Student: The target is a DUF2384 domain-containing protein from Pseudomonadota.

Target sequence: MKTQGFSETQSFFEVSARGRAPAGLRLADGVAEGLPLAMLDQVVSAVSPEDDQLRYAFVPRPTLHRRLRDGQRLSPEESARVARVGAVFTLATEVWGDEPEARAFLRRQHPLLNDRTPLDVTLATDMGARVVEKILGRLLHGTAA

Starting minibinder: DEELEAAKREYRALSRDMAEFRRKYLAVRREYRRARRHHHGHASRELRERYRPVLKQWYRFHVKKARIIKKIARLQ

Backbone model:
Amino acid sequence: MKTQGFSETQSFFEVSARGRAPAGLRLADGVAEGLPLAMLDQVVSAVSPEDDQLRYAFVPRPTLHRRLRDGQRLSPEESARVARVGAVFTLATEVWGDEPEARAFLRRQHPLLNDRTPLDVTLATDMGARVVEKILGRLLHGTAA
Amino acid sequence: DEELEAAKREYRALSRDMAEFRRKYLAVRREYRRARRHHHGHASRELRERYRPVLKQWYRFHVKKARIIKKIARLQ
């Protein structure tokens, strides 16, 4: 039931992306404790369903294999990458109105990102995610600046 | 210099085009968001198909603006 699993994950990120304080704190707490591996799969599948290698940008292949074998959760740093990519994708989906257009946005080079893609910038740092969210916010609110 | 002044003229022309288009974008966006509130996060296929090209054009304006700003900064 892959679509059902992401719907629950997307709801979690939608609340956080819209800035609701209790949900935002619960996401931050979940990141600190380590998110389940299923959440990585859900976010990767939503963001890039045709790319079975994207998960290794979040967690190195040997590490991910070990976590799967041993039933381990993501580290806090790995969880932070999942959370910010999930939140950015959720916001992009709200702005663009469908997932294919949100995916296209994530892969398109952008001048404000030094011609890097929103996905790469969001994966790399929390600050990068904030810049991407600002770009999306300008679209969402119709800001000319 | 001549290249810098041309870039500044391009920026001003873009700003006028964006201001003119902004009203159309905001009207369609407002209708889209209202429909989603009234229909459990859904908008009709017709409204989505009308919204998408308007959003794409608005996005292209922002990308073009970012490129011109970057060019002006480089030439200064």

Tutor: All structures and outcomes here are computed predictions, untested by experiment.

Student: What does H62D do in the binder's second helix?

Tutor: It is predicted to strengthen binding. Histidine touches the target's L139 and A144 and hydrogen-bonds to its T143 backbone. Aspartate instead forms a salt bridge with target R138 and bonds to the A145 backbone. The charge pairing probably explains the gain, and H62D enters the parent sequence.

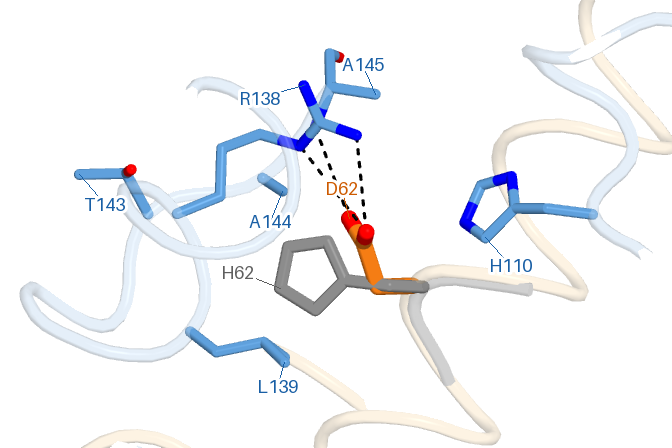
H62D near target R138 and A145, with the old side chain gray, the new one orange and target residues blue. These views use one predicted model apiece and draw its polar contacts as dashes; a bond that most other predictions lack is treated as absent in the text.

Student: What about Y59R?

Tutor: This variant comes out behind in the prediction. Tyrosine nestles against the target's W96, F105, H110 and L139. Arginine keeps only W96 of these and lies against target R108, so lost packing and repulsion between positive charges may both contribute.

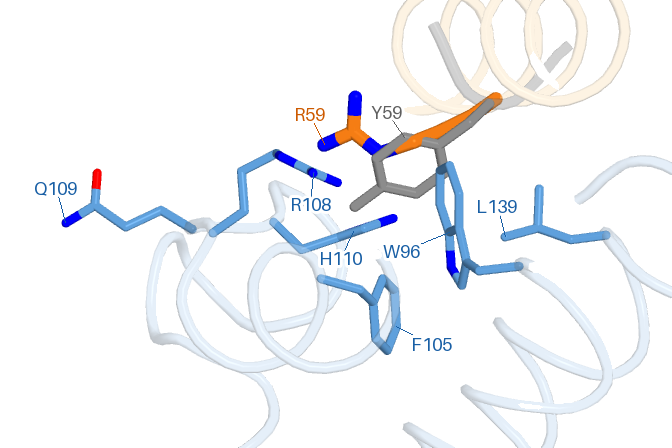
Y59R with target W96, F105 and R108.

Student: And Y25K+Y59H?

Tutor: It is predicted to bind far more weakly. In the parent sequence, Y25 on the first helix bonds to the target's L139 backbone and rests on G142. Replacing both tyrosines plausibly loosens both helices' hold, but the variant cannot be placed reliably, so its contacts are unknown.

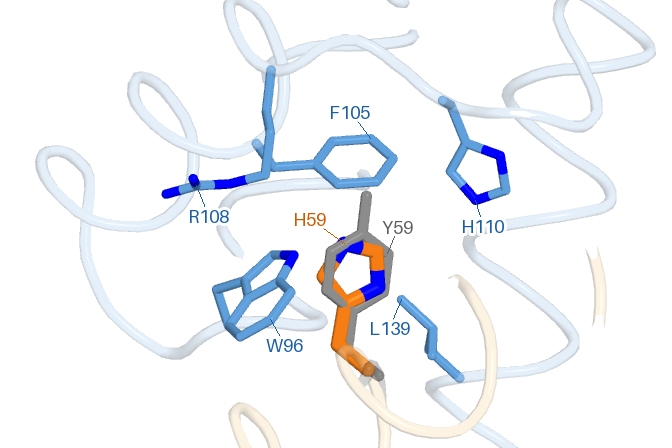
Y59H with target W96, F105 and L139.

Student: How does R67N fare?

Tutor: The mutation is predicted to be neutral and is not kept. Either side chain touches target P111, suggesting that arginine's charge is dispensable. Binder K70 loses a hydrogen bond to that proline's backbone at no apparent cost.

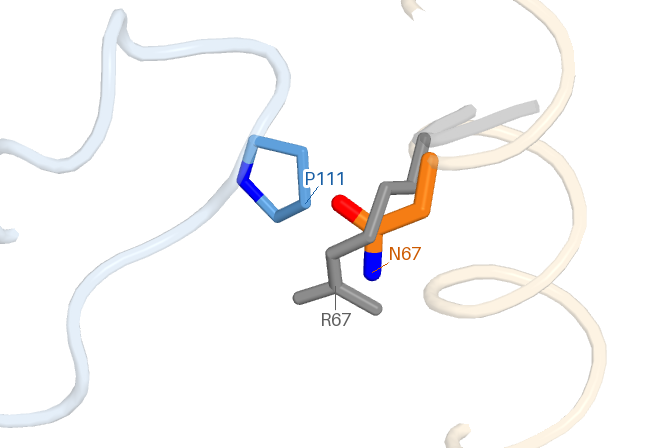
R67N beside target P111.

Student: What happens with R22E+V63E?

Tutor: The pair is predicted to impair binding severely. Binder R22 bonds to the target's G142 backbone, and binder V63 meets target P111. Glutamate is a poor substitute for either a hydrogen-bond donor or a nonpolar contact, but no dependable arrangement emerges, and the blame cannot be divided.

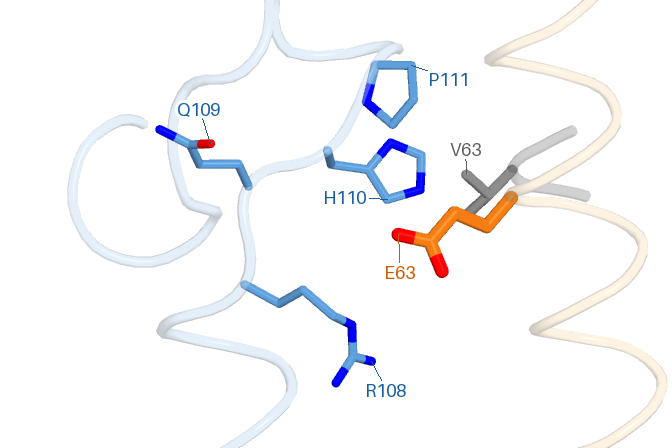
V63E with target H110 and P111.

Student: And L55R+Y59T?

Tutor: This falls far behind in the prediction. Binder L55 lies against the target's V95 and W96, adjoining the patch that binder Y59 covers. Adding charge and removing a ring probably spoils this hydrophobic center, though the variant's placement is too uncertain to show how.

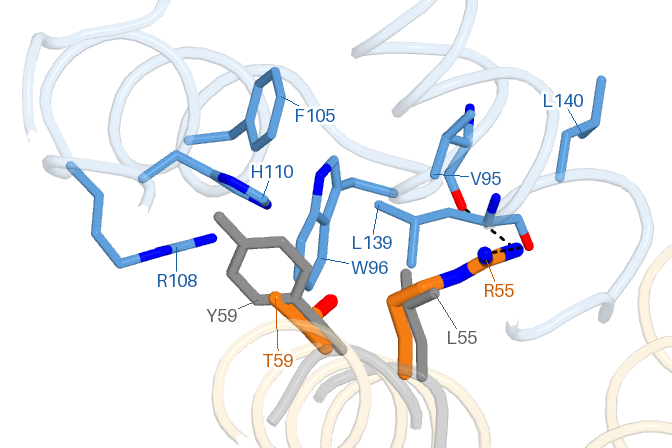
L55R+Y59T with target V95, W96, F105 and L139.

Student: What does Y32I do in the first helix?

Tutor: It is predicted to weaken binding. Tyrosine rests on target G97, whereas isoleucine finds no lasting partner. The binder shifts: its R52 gains bonds to the target's E94 and V95 backbone, while its R22 and Y25 lose their backbone bonds. The ring may help set the binder's orientation.

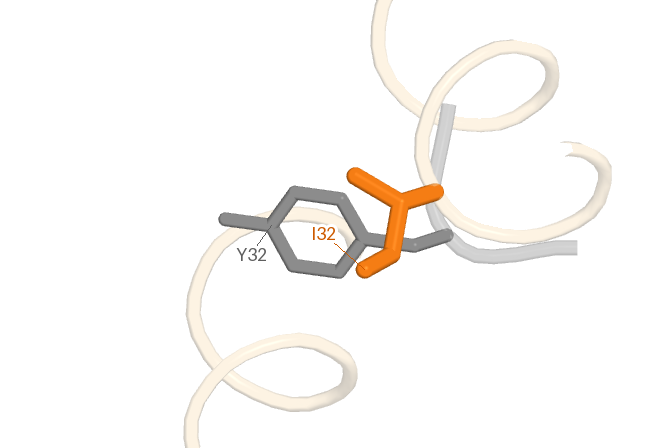
Y32I, with the old binder superimposed on the new pose.

Student: How about R29K+L55E?

Tutor: Together they are predicted to be strongly deleterious. Binder R29 bonds to the target backbone at both V95 and L140, a span lysine may struggle to bridge, and L55E would put charge beside target V95 and W96. Either could be responsible, and there is no trustworthy modelled complex to inspect.

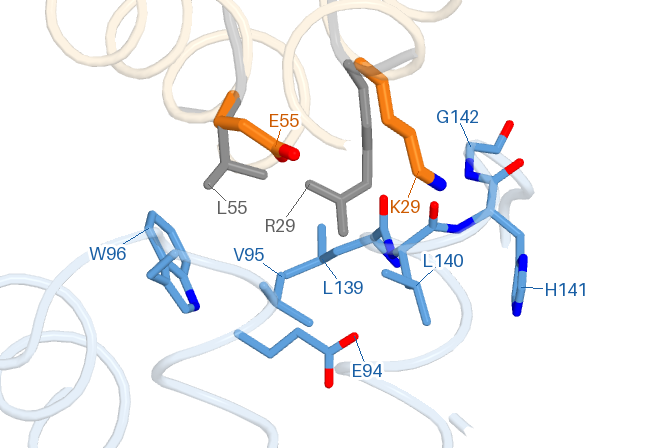
R29K+L55E laid onto the earlier design's pose, with target V95, W96 and L140.

Student: And R22H?

Tutor: Predicted binding is essentially unchanged, so the parent sequence stays. Histidine preserves arginine's hydrogen bond to the target's G142 backbone, suggesting that a donor is enough here.

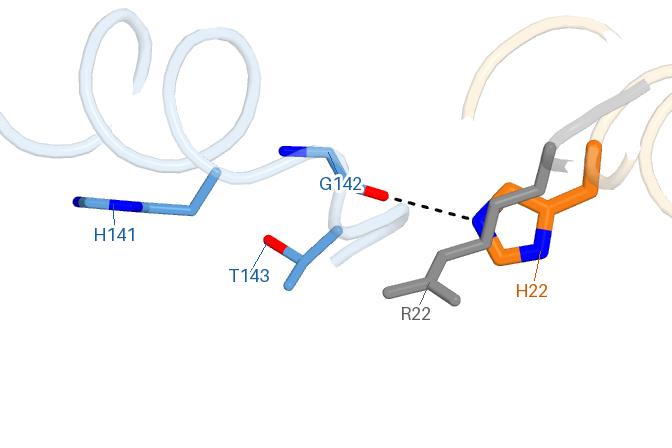
R22H with target H141, G142 and T143.

Student: What about Y32N?

Tutor: This variant is predicted to bind more weakly. The contact with target G97 gives way to contact with H141, including a backbone hydrogen bond. The binder shifts again, and its R22, Y25 and R29 each lose a backbone bond. The new interactions apparently do not repay those losses.

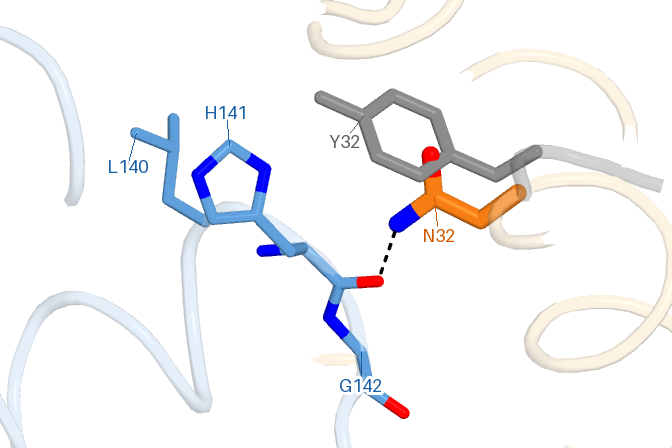
Y32N near target H141, with the old binder superimposed on the new pose.

Student: What comes of R48Y+L55I?

Tutor: The pair is predicted to improve binding, and both join the parent sequence. Binder R48 has no stable target contact, but tyrosine lies against the target's G97 and D98 and hydrogen-bonds to D98, which loses its salt bridge with binder R52. Position 55 stays hydrophobic, keeping target W96 and trading V95 for L139. Wider coverage of the loop may help, but neither mutation is tested alone.

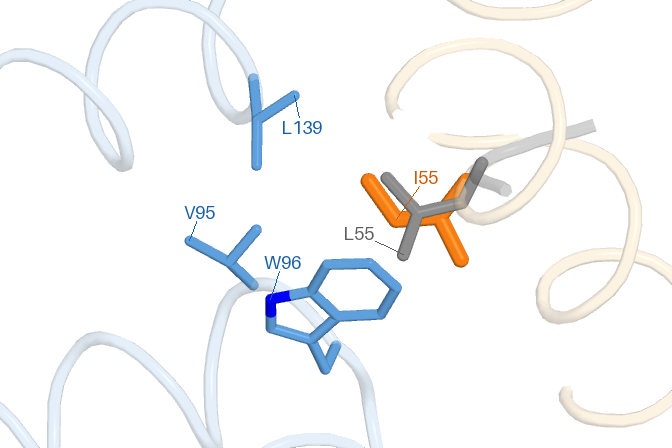
L55I with target V95, W96 and L139.

Student: And L26M+R36Q?

Tutor: It comes out level in the prediction and is left behind. Methionine settles against target H141, which leucine only grazes, while either residue at binder position 36 merely brushes target E94. Both sites seem peripheral.

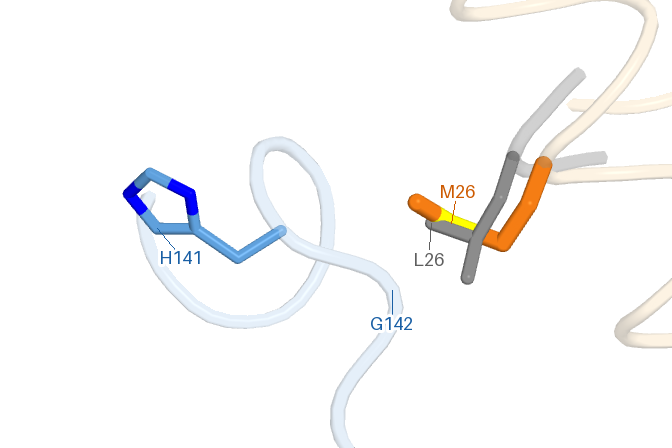
L26M beside target H141 and G142.

Student: How does R36K+K56H do?

Tutor: It comes out ahead in the prediction and becomes the parent sequence. Binder K56 forms a salt bridge with target E101; histidine hydrogen-bonds to it instead and also contacts target W96. Binder Y48 gains a bond to the W96 backbone. Position 36 still only skims the target, so K56H is the likelier contributor, although no variant isolates it.

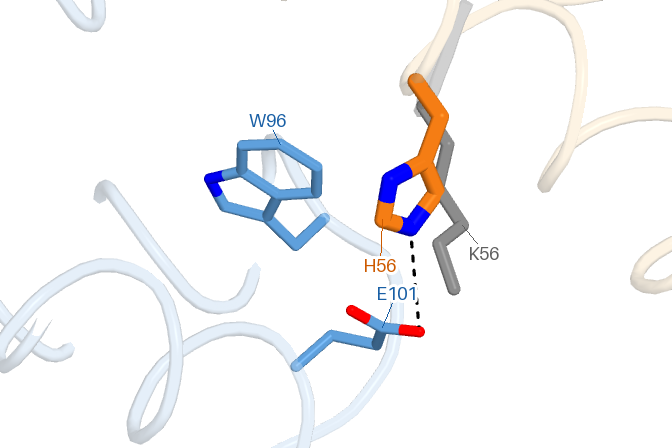
K56H with target W96 and E101.

Student: What about E20R+Y59H?

Tutor: The combination is predicted to weaken binding. Binder position 20 has no persistent target contact before or after. Histidine at 59 retains the target's W96, F105 and L139 but misses R108 and H110, which tyrosine now reaches, and binder A66 and K70 lose their packing against target P111. The smaller ring probably fills the site less well.

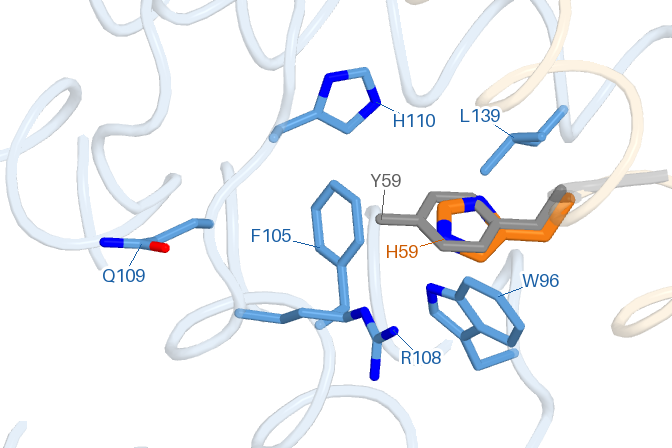
Y59H with target W96, F105, R108, H110 and L139.

Student: And Y59L+K65P?

Tutor: That is predicted to impair binding greatly. Leucine touches the target's V95, W96 and L139 but gives up F105, R108 and H110. Proline loses lysine's contact with target A145 and, lacking a backbone amide hydrogen, may distort the second helix. Both mutations could contribute.

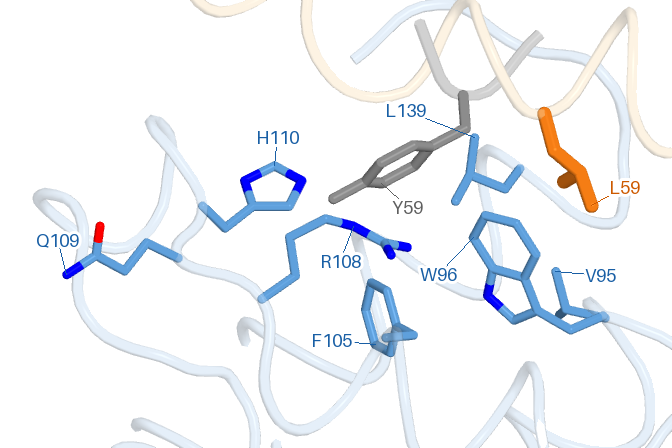
Y59L with target V95, W96, F105 and L139.

Student: What does I55L+K65P do?

Tutor: It lands far behind in the prediction. Leucine keeps the target's V95 and W96 and adds L139, while proline again has no lasting contact. Since earlier parent sequences accommodate leucine here, helix disruption by proline is the more plausible cause.

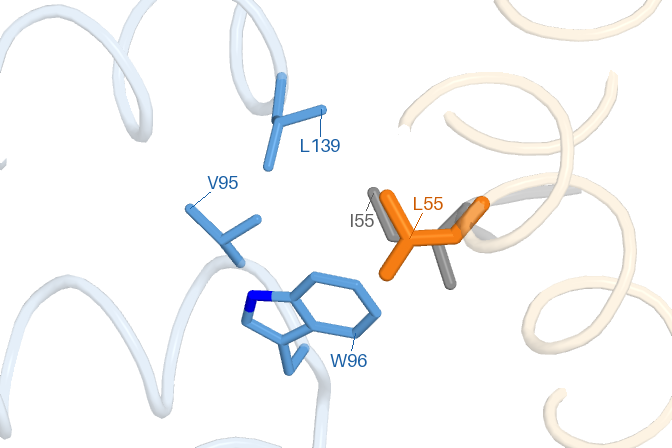
I55L with target V95, W96 and L139.

Student: Which design is best overall?

Tutor: The one carrying R36K+R48Y+L55I+K56H+H62D, which is predicted to bind far more tightly than the start, with a confidently modelled interface.

Final sequence: DEELEAAKREYRALSRDMAEFRRKYLAVRREYRRAKRHHHGHASRELYERYRPVIHQWYRFDVKKARIIKKIARLQ

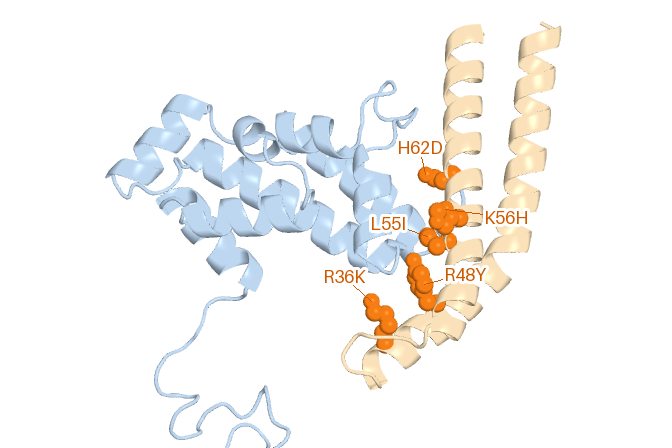
The final complex, with the target pale blue, the binder pale orange and side chains that differ from the start as orange spheres.

Student: What does this target want from a binder?

Tutor: The predictions favor a hydrophobic center on the second helix: isoleucine or leucine at 55 and tyrosine at 59, covering the target's V95, W96, F105 and L139. Around it, they favor aspartate at binder position 62 facing target R138. Tyrosine at 48 and histidine at 56, each introduced with another mutation, combine ring packing with hydrogen bonds to target D98 and E101, respectively.

On the first helix, the favored designs keep tyrosine at 32 beside target G97, and hydrogen-bond donors aimed at the target's backbone: arginine or histidine at 22, plus Y25 and R29, though the evidence for those two comes from paired mutations. Binder positions 26, 36 and 67 appear more tolerant. The predictions argue against replacing Y32 or Y59 and, less directly, against charge at 55, glutamates at 22 and 63 together, and proline within the helix at 65.